Biochemist: What surface does this nanobody cover on its target, a JAB domain-containing protein?

The target sequence is MRGSSVSPVLHHPDEVSGDITGGHLESPAVKETIAGLAQRGSWEDLWRVAHSMSREVSVLFDSEGSIWVDVGTAGQVRLAPPQGARIPFRLWVHTHPWDAYWSETDLGTLAAYSRILESALVLGHDHMKRARRLGASDTEALAGDGPLSNWSSEPCLPYGAITGGGGGR

The starting nanobody is QVQLVESGGGLVQAGGSLRLSCAASGSDSWVDILGWYRQAPGKERELVAAINELIGLTYYADSVKGRFTISRDNAKNTVYLQMNSLKPEDTAVYYCAAGMNLDRFAYWGQGTQVTVSS

Computed backbone of the complex, before any changes:
């Protein structure tokens, strides 16, 4: 944890790839680019950056719009809110190496943060999966009771499916 | 499917104000970004302002910062663009748009004309 939010700035791809190849996975260019992609909703590109680093990545949006970026291991990244982050958290995004699904650890995180986290995304190579706090909706819950009953159970969405909704790009 | 209908355009003197409205109907649960584009004659469309509901952030083009304010009334499914200190170069057709991502908007309104006289 670095203790400060990350400016969402897209850096030139050559700079980002150079830092990654050089092993500088937490450089400002890398983390600012991750934050910039997340701010824009460029989820497939965000997954590709994480994949190129062989790391899972976590992005947290707090109540005031600050963006916090953590670089994990090849197979894990945890939601670890830094001391500056303001609750409630609007969105937690993290990447998986390949498939988007809620792992047992992810479900534990959703359960633990069910009072202060409003939405979550997990990113895979060609699809993503979402959970939102349930409101007045007929969406099914992740569980019938307990803290997971506060979260929606939604099917995966391929990255390309959004453009198919109106036929436009 | 989402349908977007703009209103509030018109003719106004430089220095004046207008408020554009965009009424949304239908639904697409993956649409979290609503915004305003404008297109002046002979120019490409440009993103003017957008609101990302998922993360609660707004975007403004540099040319309108401090003069335009985007807002949303979730109860009415309506997005507003308050345009103050209008200049002749703000003259354009203004389009409401909706999508998941700032680079691509899947849904578009029909447009409303804004004309700022000198």
């Amino acid at each position: 944890m670095r203790g400060s939010s990350v400016s969402p700035v897209l850096h030139h791809p050559d700079e980002v790839s150079g830092d990654i190849t050089g092993g500088h996975l937490e450089s400002p260019a890398v983390k600012e680019t991750i934050a910039g992609l997340a701010q824009r909703g460029s989820w497939e590109d965000l997954w590709r950056v994480a994949h190129s680093m062989s790391r899972e990545v976590s992005v947290l949006f707090d109540s005031e719009g600050s963006i916090w970026v953590d670089v994990g291991t090849a197979g894990q990244v945890r939601l670890a809110p830094p001391q500056g982050a303001r609750i409630p958290f609007r969105l937690w995004v993290h990447t998986h190496p390949w498939d988007a699904y809620w792992s047992e650890t992810d479900l534990g995180t959703l359960a633990a943060y069910s009072r202060i986290l409003e939405s979550a995304l997990v990113l895979g190579h060609d699809h993503m999966k979402r959970a939102r706090r349930l409101g007045a909706s007929d969406t099914e819950a992740l569980a019938g009771d307990g803290p997971l009953s506060n979260w929606s159970s939604e099917p995966c969405l391929p990255y390309g499916a959004i453009t198919g909704g109106g036929g436009g790009r | 499917q989402v349908q977007l209908v703009e209103s509030g355009g018109g003719l106004v003197q430089a220095g004046g104000s207008l408020r554009l409205s965009c009424a949304a109907s239908g639904s697409d649960s993956w649409v979290d970004i609503l915004g305003w584009y404008r297109q002046a004659p002979g120019k490409e469309r440009e993103l003017v302002a957008a609101i990302n509901e998922l993360i609660g952030l707004t975007y403004y083009a540099d040319s309108v910062k401090g003069r335009f304010t985007i807002s949303r009334d979730n109860a009415k499914n309506t997005v507003y663009l308050q345009m103050n200190s209008l200049k002749p170069e703000d003259t354009a057709v203004y389009y409401c748009a909706a999508g998941m991502n700032l680079d691509r908007f899947a849904y578009w309104g029909q447009g409303t004309q804004v004309t700022v006289s000198s």

Structural biologist: It covers strands bearing the target's F61, L91, L121, M128 and R130, a helical stretch at Q39 and R40, and loops around G41 and I162. Numbering is sequential along each chain, not by an antibody scheme. All structures and binding effects here are computed predictions, not laboratory measurements.

Biochemist: The starting design is our current lead. Its M100, in CDR3, rests against the target's W43, M128 and I162. What's the verdict on M100->G?

Structural biologist: Unfavorable, with weaker predicted binding. Glycine only grazes G41 and I162, so losing the side chain probably leaves that nonpolar patch unfilled.

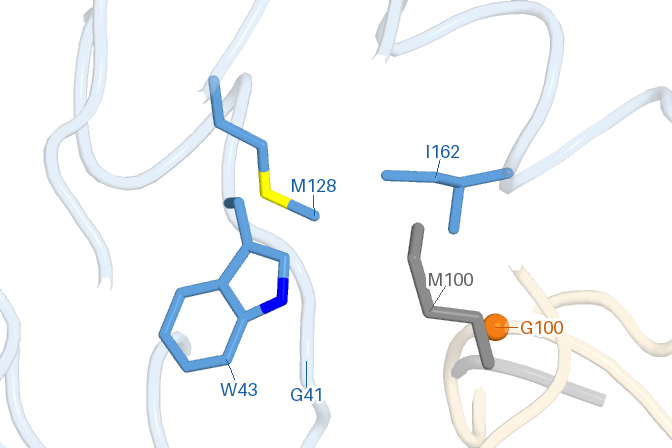
M100->G near the target's G41, W43, M128 and I162, with the old side chain gray, the new orange and target residues blue. These views use one predicted model apiece and draw its polar contacts as dashes; only those that persist from model to model count as bonds in the text.

Biochemist: In CDR2, I55 contacts the target's Q39, F61 and L91. Is binding preserved, improved or reduced by I55->F?

Structural biologist: Reduced, in the prediction. The ring lies against L91 and S119, the pose shifts, and the binder's S29 loses its hydrogen bonds to R130. Phenylalanine may be too bulky here.

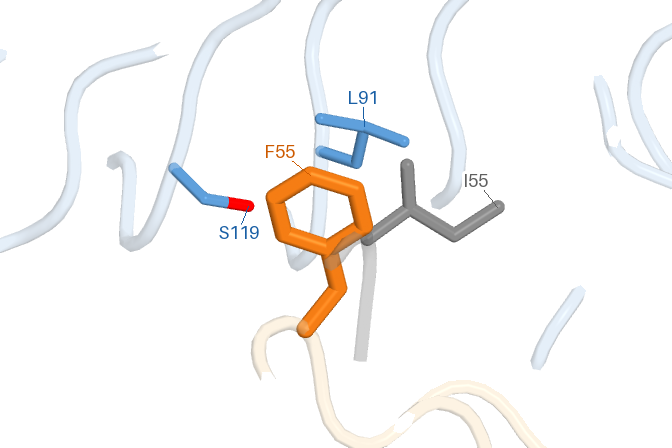
I55->F by the target's L91 and S119, with the old binder overlaid on the new pose.

Biochemist: Y107 just brushes the target's G165. Would Y107->W bind better or worse than the current lead?

Structural biologist: Worse, as modelled. Tryptophan reaches I162 and other contacts appear, so the contacts don't explain the decline.

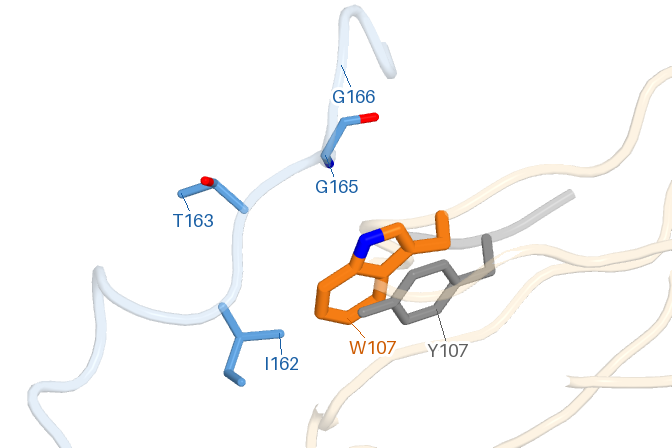
Y107->W beside the target's I162, T163, G165 and G166.

Biochemist: Should I expect a boost from L54->Y + G56->P + L57->I + L102->I? On the target, L54 touches L91, G56 grazes R90, L57 meets Q39 and G65, and L102 lies against R40, hydrogen-bonding backbone to backbone.

Structural biologist: No, expect a steep decline. No reliable pose emerges. Proline could distort CDR2, but no substitution can be singled out.

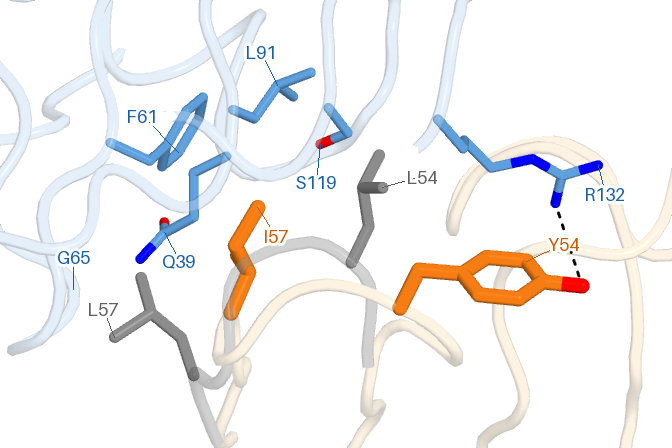
L54->Y and L57->I with the target's Q39, F61, G65, L91, S119 and R132.

Biochemist: Does G56->Y + N101->S + R104->Y + F105->Y improve or worsen binding? G56 skims the target's R90, N101 touches G41, R104 touches T163, and F105 has no stable partner.

Structural biologist: Neither; the prediction looks neutral. In a shifted pose, Y56 hydrogen-bonds to R90 and E118, and S101 keeps G41, but Y104 and Y105 make no lasting contact. Gains and losses may cancel, and the current lead stays.

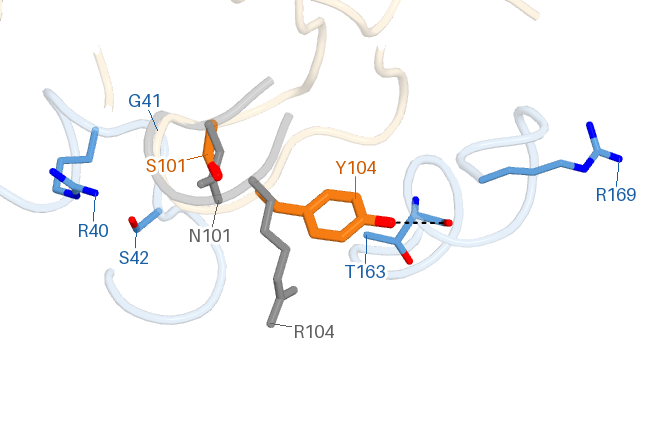
R104->Y and N101->S near the target's R40, G41, S42, T163 and R169.

Biochemist: In CDR1, S29 hydrogen-bonds to the target's R130 through both backbone and side chain. What's the verdict on S29->D?

Structural biologist: Weaker predicted binding. Only the backbone bond survives. Despite its attractive charge, aspartate apparently fits R130 less well than the small hydroxyl.

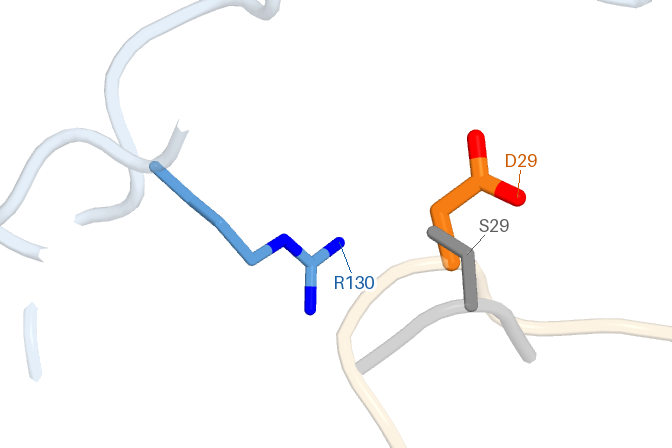
S29->D beside the target's R130.

Biochemist: Is binding preserved, improved or reduced with L57->N + D103->E + R104->K + Y107->E? L57 contacts the target's Q39 and G65, D103 forms a salt bridge with R40, R104 touches T163, and Y107 grazes G165.

Structural biologist: Greatly reduced in the prediction, with no dependable pose. Lost leucine packing or a disturbed salt bridge could contribute, but the effects are inseparable.

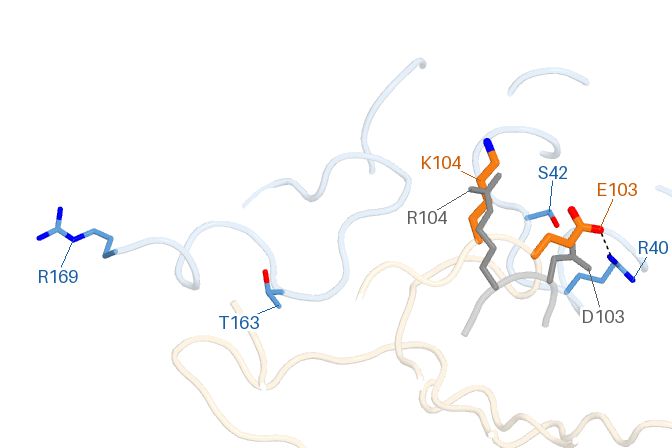
D103->E and R104->K with the target's R40, S42, T163 and R169.

Biochemist: L54 sits against the target's L91. Would L54->I bind better or worse?

Structural biologist: Better, by prediction, and it becomes the current lead. Isoleucine only brushes R90, S119 and R132, but the pose shifts, bringing the binder's D28 and W30 against T163 and giving D28 a hydrogen bond to G164's backbone. The benefit probably comes from that repositioning.

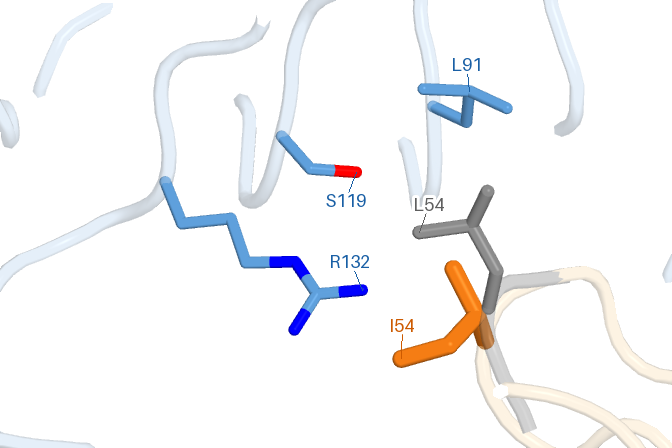
L54->I near the target's L91, S119 and R132.

Biochemist: D32 now forms a salt bridge with the target's R132. Should I expect D32->L to boost binding?

Structural biologist: No, expect a sharp drop, with no credible pose. Removing a negative charge beside the target's arginines is the likely cost.

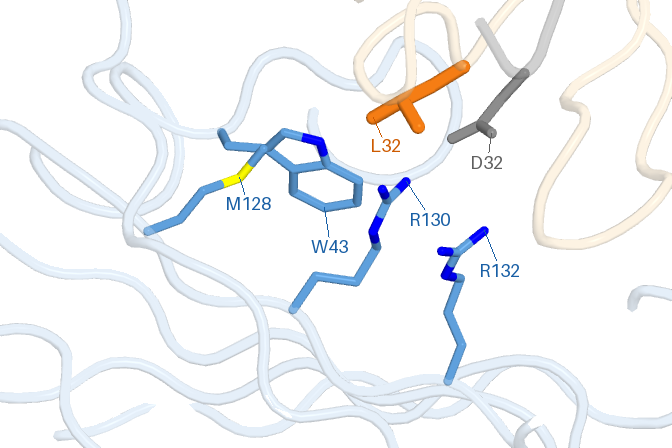
D32->L with the target's W43, M128, R130 and R132.

Biochemist: Does S29->R + I55->M + D103->A + Y107->F improve or worsen binding? S29 hydrogen-bonds to the target's R130 and R132, I55 contacts Q39, F61 and L91, D103 engages R40 and S42, and Y107 hydrogen-bonds to the backbone of T163 and G164.

Structural biologist: It worsens predicted binding severely, leaving no trustworthy pose. The set removes several polar groups and puts arginine beside arginines, though individual blame is uncertain.

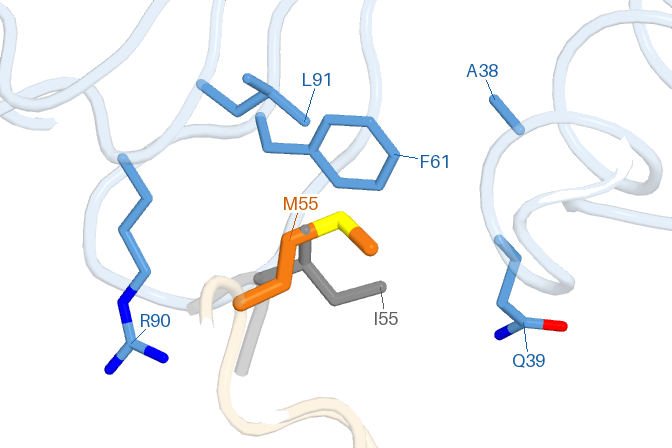
I55->M among the target's A38, Q39, F61, R90 and L91.

Biochemist: D28 lies against the target's T163 and G164, hydrogen-bonding to the latter's backbone. What's the verdict on D28->Y?

Structural biologist: Much weaker predicted binding. Tyrosine finds no stable partner, the pose moves, and the binder's S29 loses hydrogen bonds to R130 and R132. The short aspartate seems to help seat CDR1.

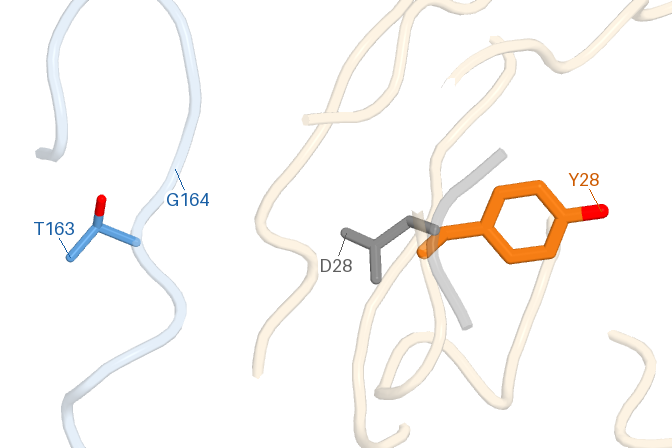
D28->Y beside the target's T163 and G164.

Biochemist: Is binding preserved, improved or reduced by I55->T + G56->R + M100->Q + R104->D? I55 contacts the target's Q39, F61 and L91, G56 grazes R90, M100 meets M128 and T163, and R104 hydrogen-bonds to the backbone of Y159 and A161.

Structural biologist: Improved, as modelled, so all four enter the current lead. In a shifted pose, T55 keeps F61 and L91, Q100 contacts M128 and I162, and D104 skims I162. R56 lies against R90 despite their like charges. The binder's D32 gains a salt bridge to R130, and I54 meets L91. The overall fit may be better, but no single substitution earns the credit.

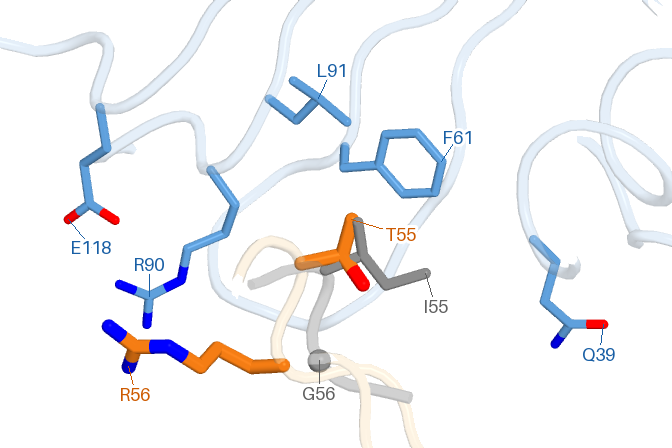
I55->T and G56->R with the target's Q39, F61, R90, L91 and E118.

Biochemist: F105 has no lasting target contact. Would F105->M bind better or worse?

Structural biologist: Better, in the prediction, and it joins the current lead. Methionine has no stable partner either, but the binder's A106 gains I162, and N101 hydrogen-bonds to S42 instead of G41, while D103 lets go of S42. An indirect adjustment of CDR3 is plausible.

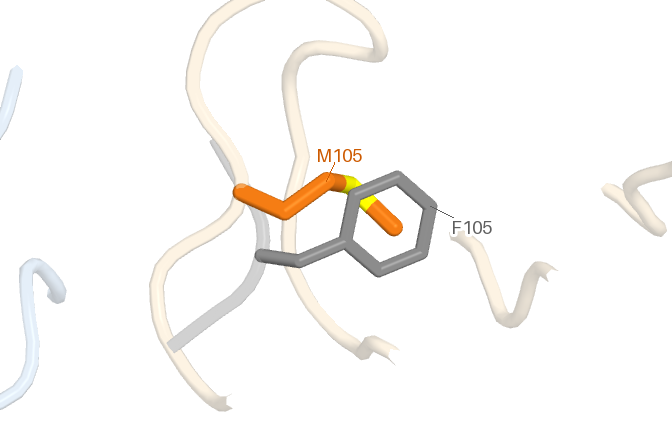
F105->M, with no target residue near enough to draw.

Biochemist: Should I expect a boost from D28->E + Y59->R + L102->V + Y107->D? D28 touches the target's I162, Y59 grazes Q39, L102 contacts and backbone-bonds to R40, and Y107 rests on G164.

Structural biologist: No, expect a large decline. V102 retains both R40 interactions, but E28 and D107 have no stable partners, and R59 sits near R40. Lost packing and charge repulsion could both contribute.

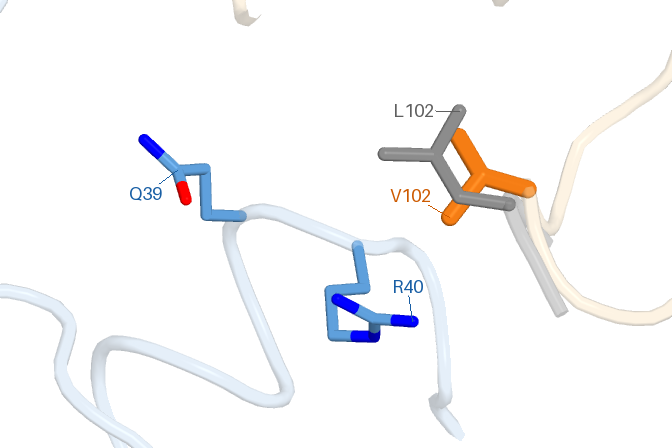
L102->V beside the target's Q39 and R40.

Biochemist: D32 now only grazes the target's R130. Does D32->Q improve or worsen binding?

Structural biologist: It worsens the prediction greatly. Glutamine hydrogen-bonds to W43, but the pose shifts and the binder's W30 loses R130. Both neutral replacements fare badly, suggesting that the charge matters even without a persistent salt bridge.

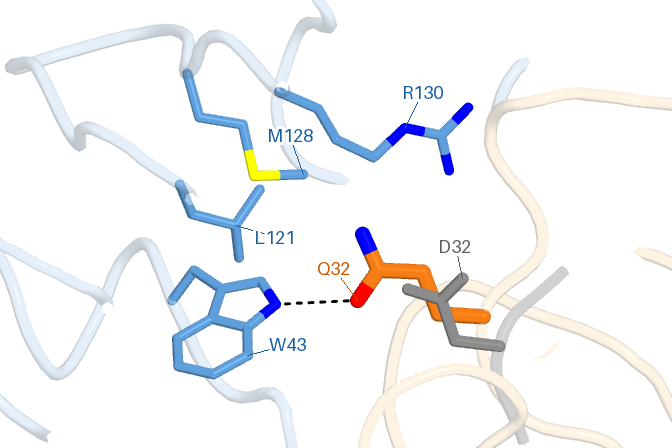
D32->Q near the target's W43, L121, M128 and R130.

Biochemist: N101 touches the target's G41 and hydrogen-bonds to S42. What's the verdict on N101->L?

Structural biologist: Far weaker predicted binding. Leucine contacts both residues but cannot make that hydrogen bond, which probably matters on this polar loop.

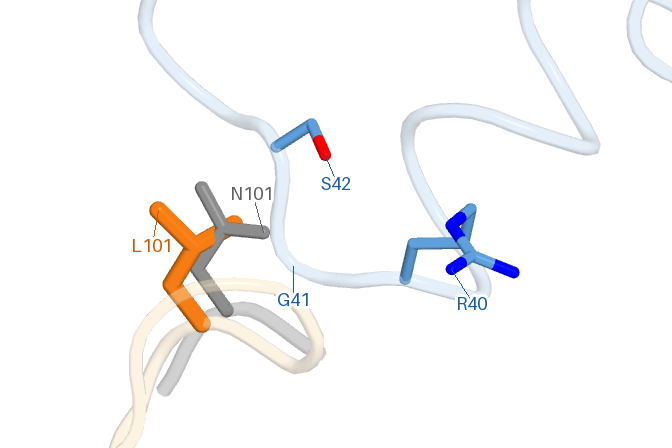
N101->L with the target's R40, G41 and S42.

Biochemist: Starting from those same asparagine contacts, is binding preserved, improved or reduced by N101->D?

Structural biologist: Preserved, as modelled, so the current lead keeps asparagine. Aspartate touches G41 and retains the S42 hydrogen bond, suggesting that a small polar group counts more than its charge.

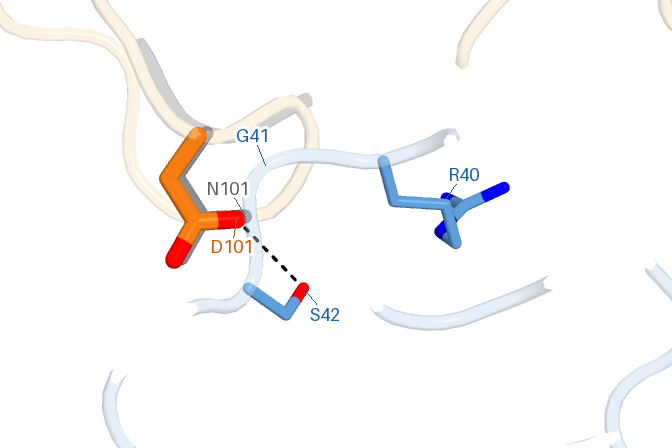
N101->D with the target's R40, G41 and S42.

Biochemist: G99 just brushes the target's I162. Would G99->V bind better or worse?

Structural biologist: Worse, by prediction. Valine makes no lasting contact, while the binder's D28 loses I162 and A106 loses T163. Glycine may permit a loop shape that valine hinders.

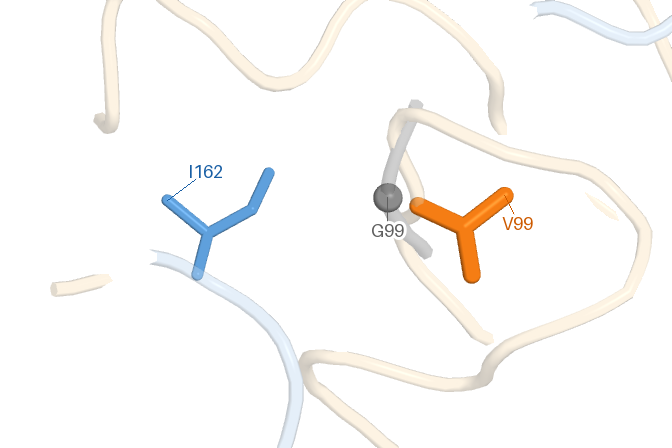
G99->V near the target's I162.

Biochemist: Which design is best overall?

Structural biologist: The one carrying L54->I + I55->T + G56->R + M100->Q + R104->D + F105->M. It is predicted to bind far better than the start, with a confidently modelled interface.

Its sequence is QVQLVESGGGLVQAGGSLRLSCAASGSDSWVDILGWYRQAPGKERELVAAINEITRLTYYADSVKGRFTISRDNAKNTVYLQMNSLKPEDTAVYYCAAGQNLDDMAYWGQGTQVTVSS

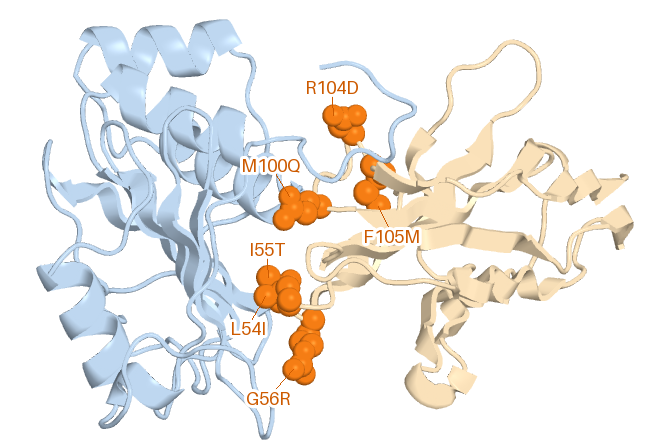
The final complex, target pale blue and binder pale orange, with side chains differing from the start as orange spheres.

Biochemist: So what does this target want from a binder?

Structural biologist: The predictions favor nonpolar packing bordered by short polar and acidic side chains. In CDR1, W30 covers the target's L121, M128, R130 and L157, though it is never varied. Around it, they favor aspartate at 28 and 32, and serine at 29 for hydrogen bonding to R130. In CDR2, the compact I54, T55 and L57 cover the target's L91 and F61.

In CDR3, they favor glycine at 99, a side chain long enough to reach the target's I162 at 100, and asparagine or aspartate at 101 for S42. The binder's L102 and D103 hold R40, D104 pairs with R169, and A106 and Y107 lie along the loop from I162 to G164. Methionine is favored over phenylalanine at 105, apparently indirectly.

They disfavor aromatic rings at 28 and 55, tryptophan at 107, leucine at 101, and neutralizing 32, even when the replacement makes new contacts.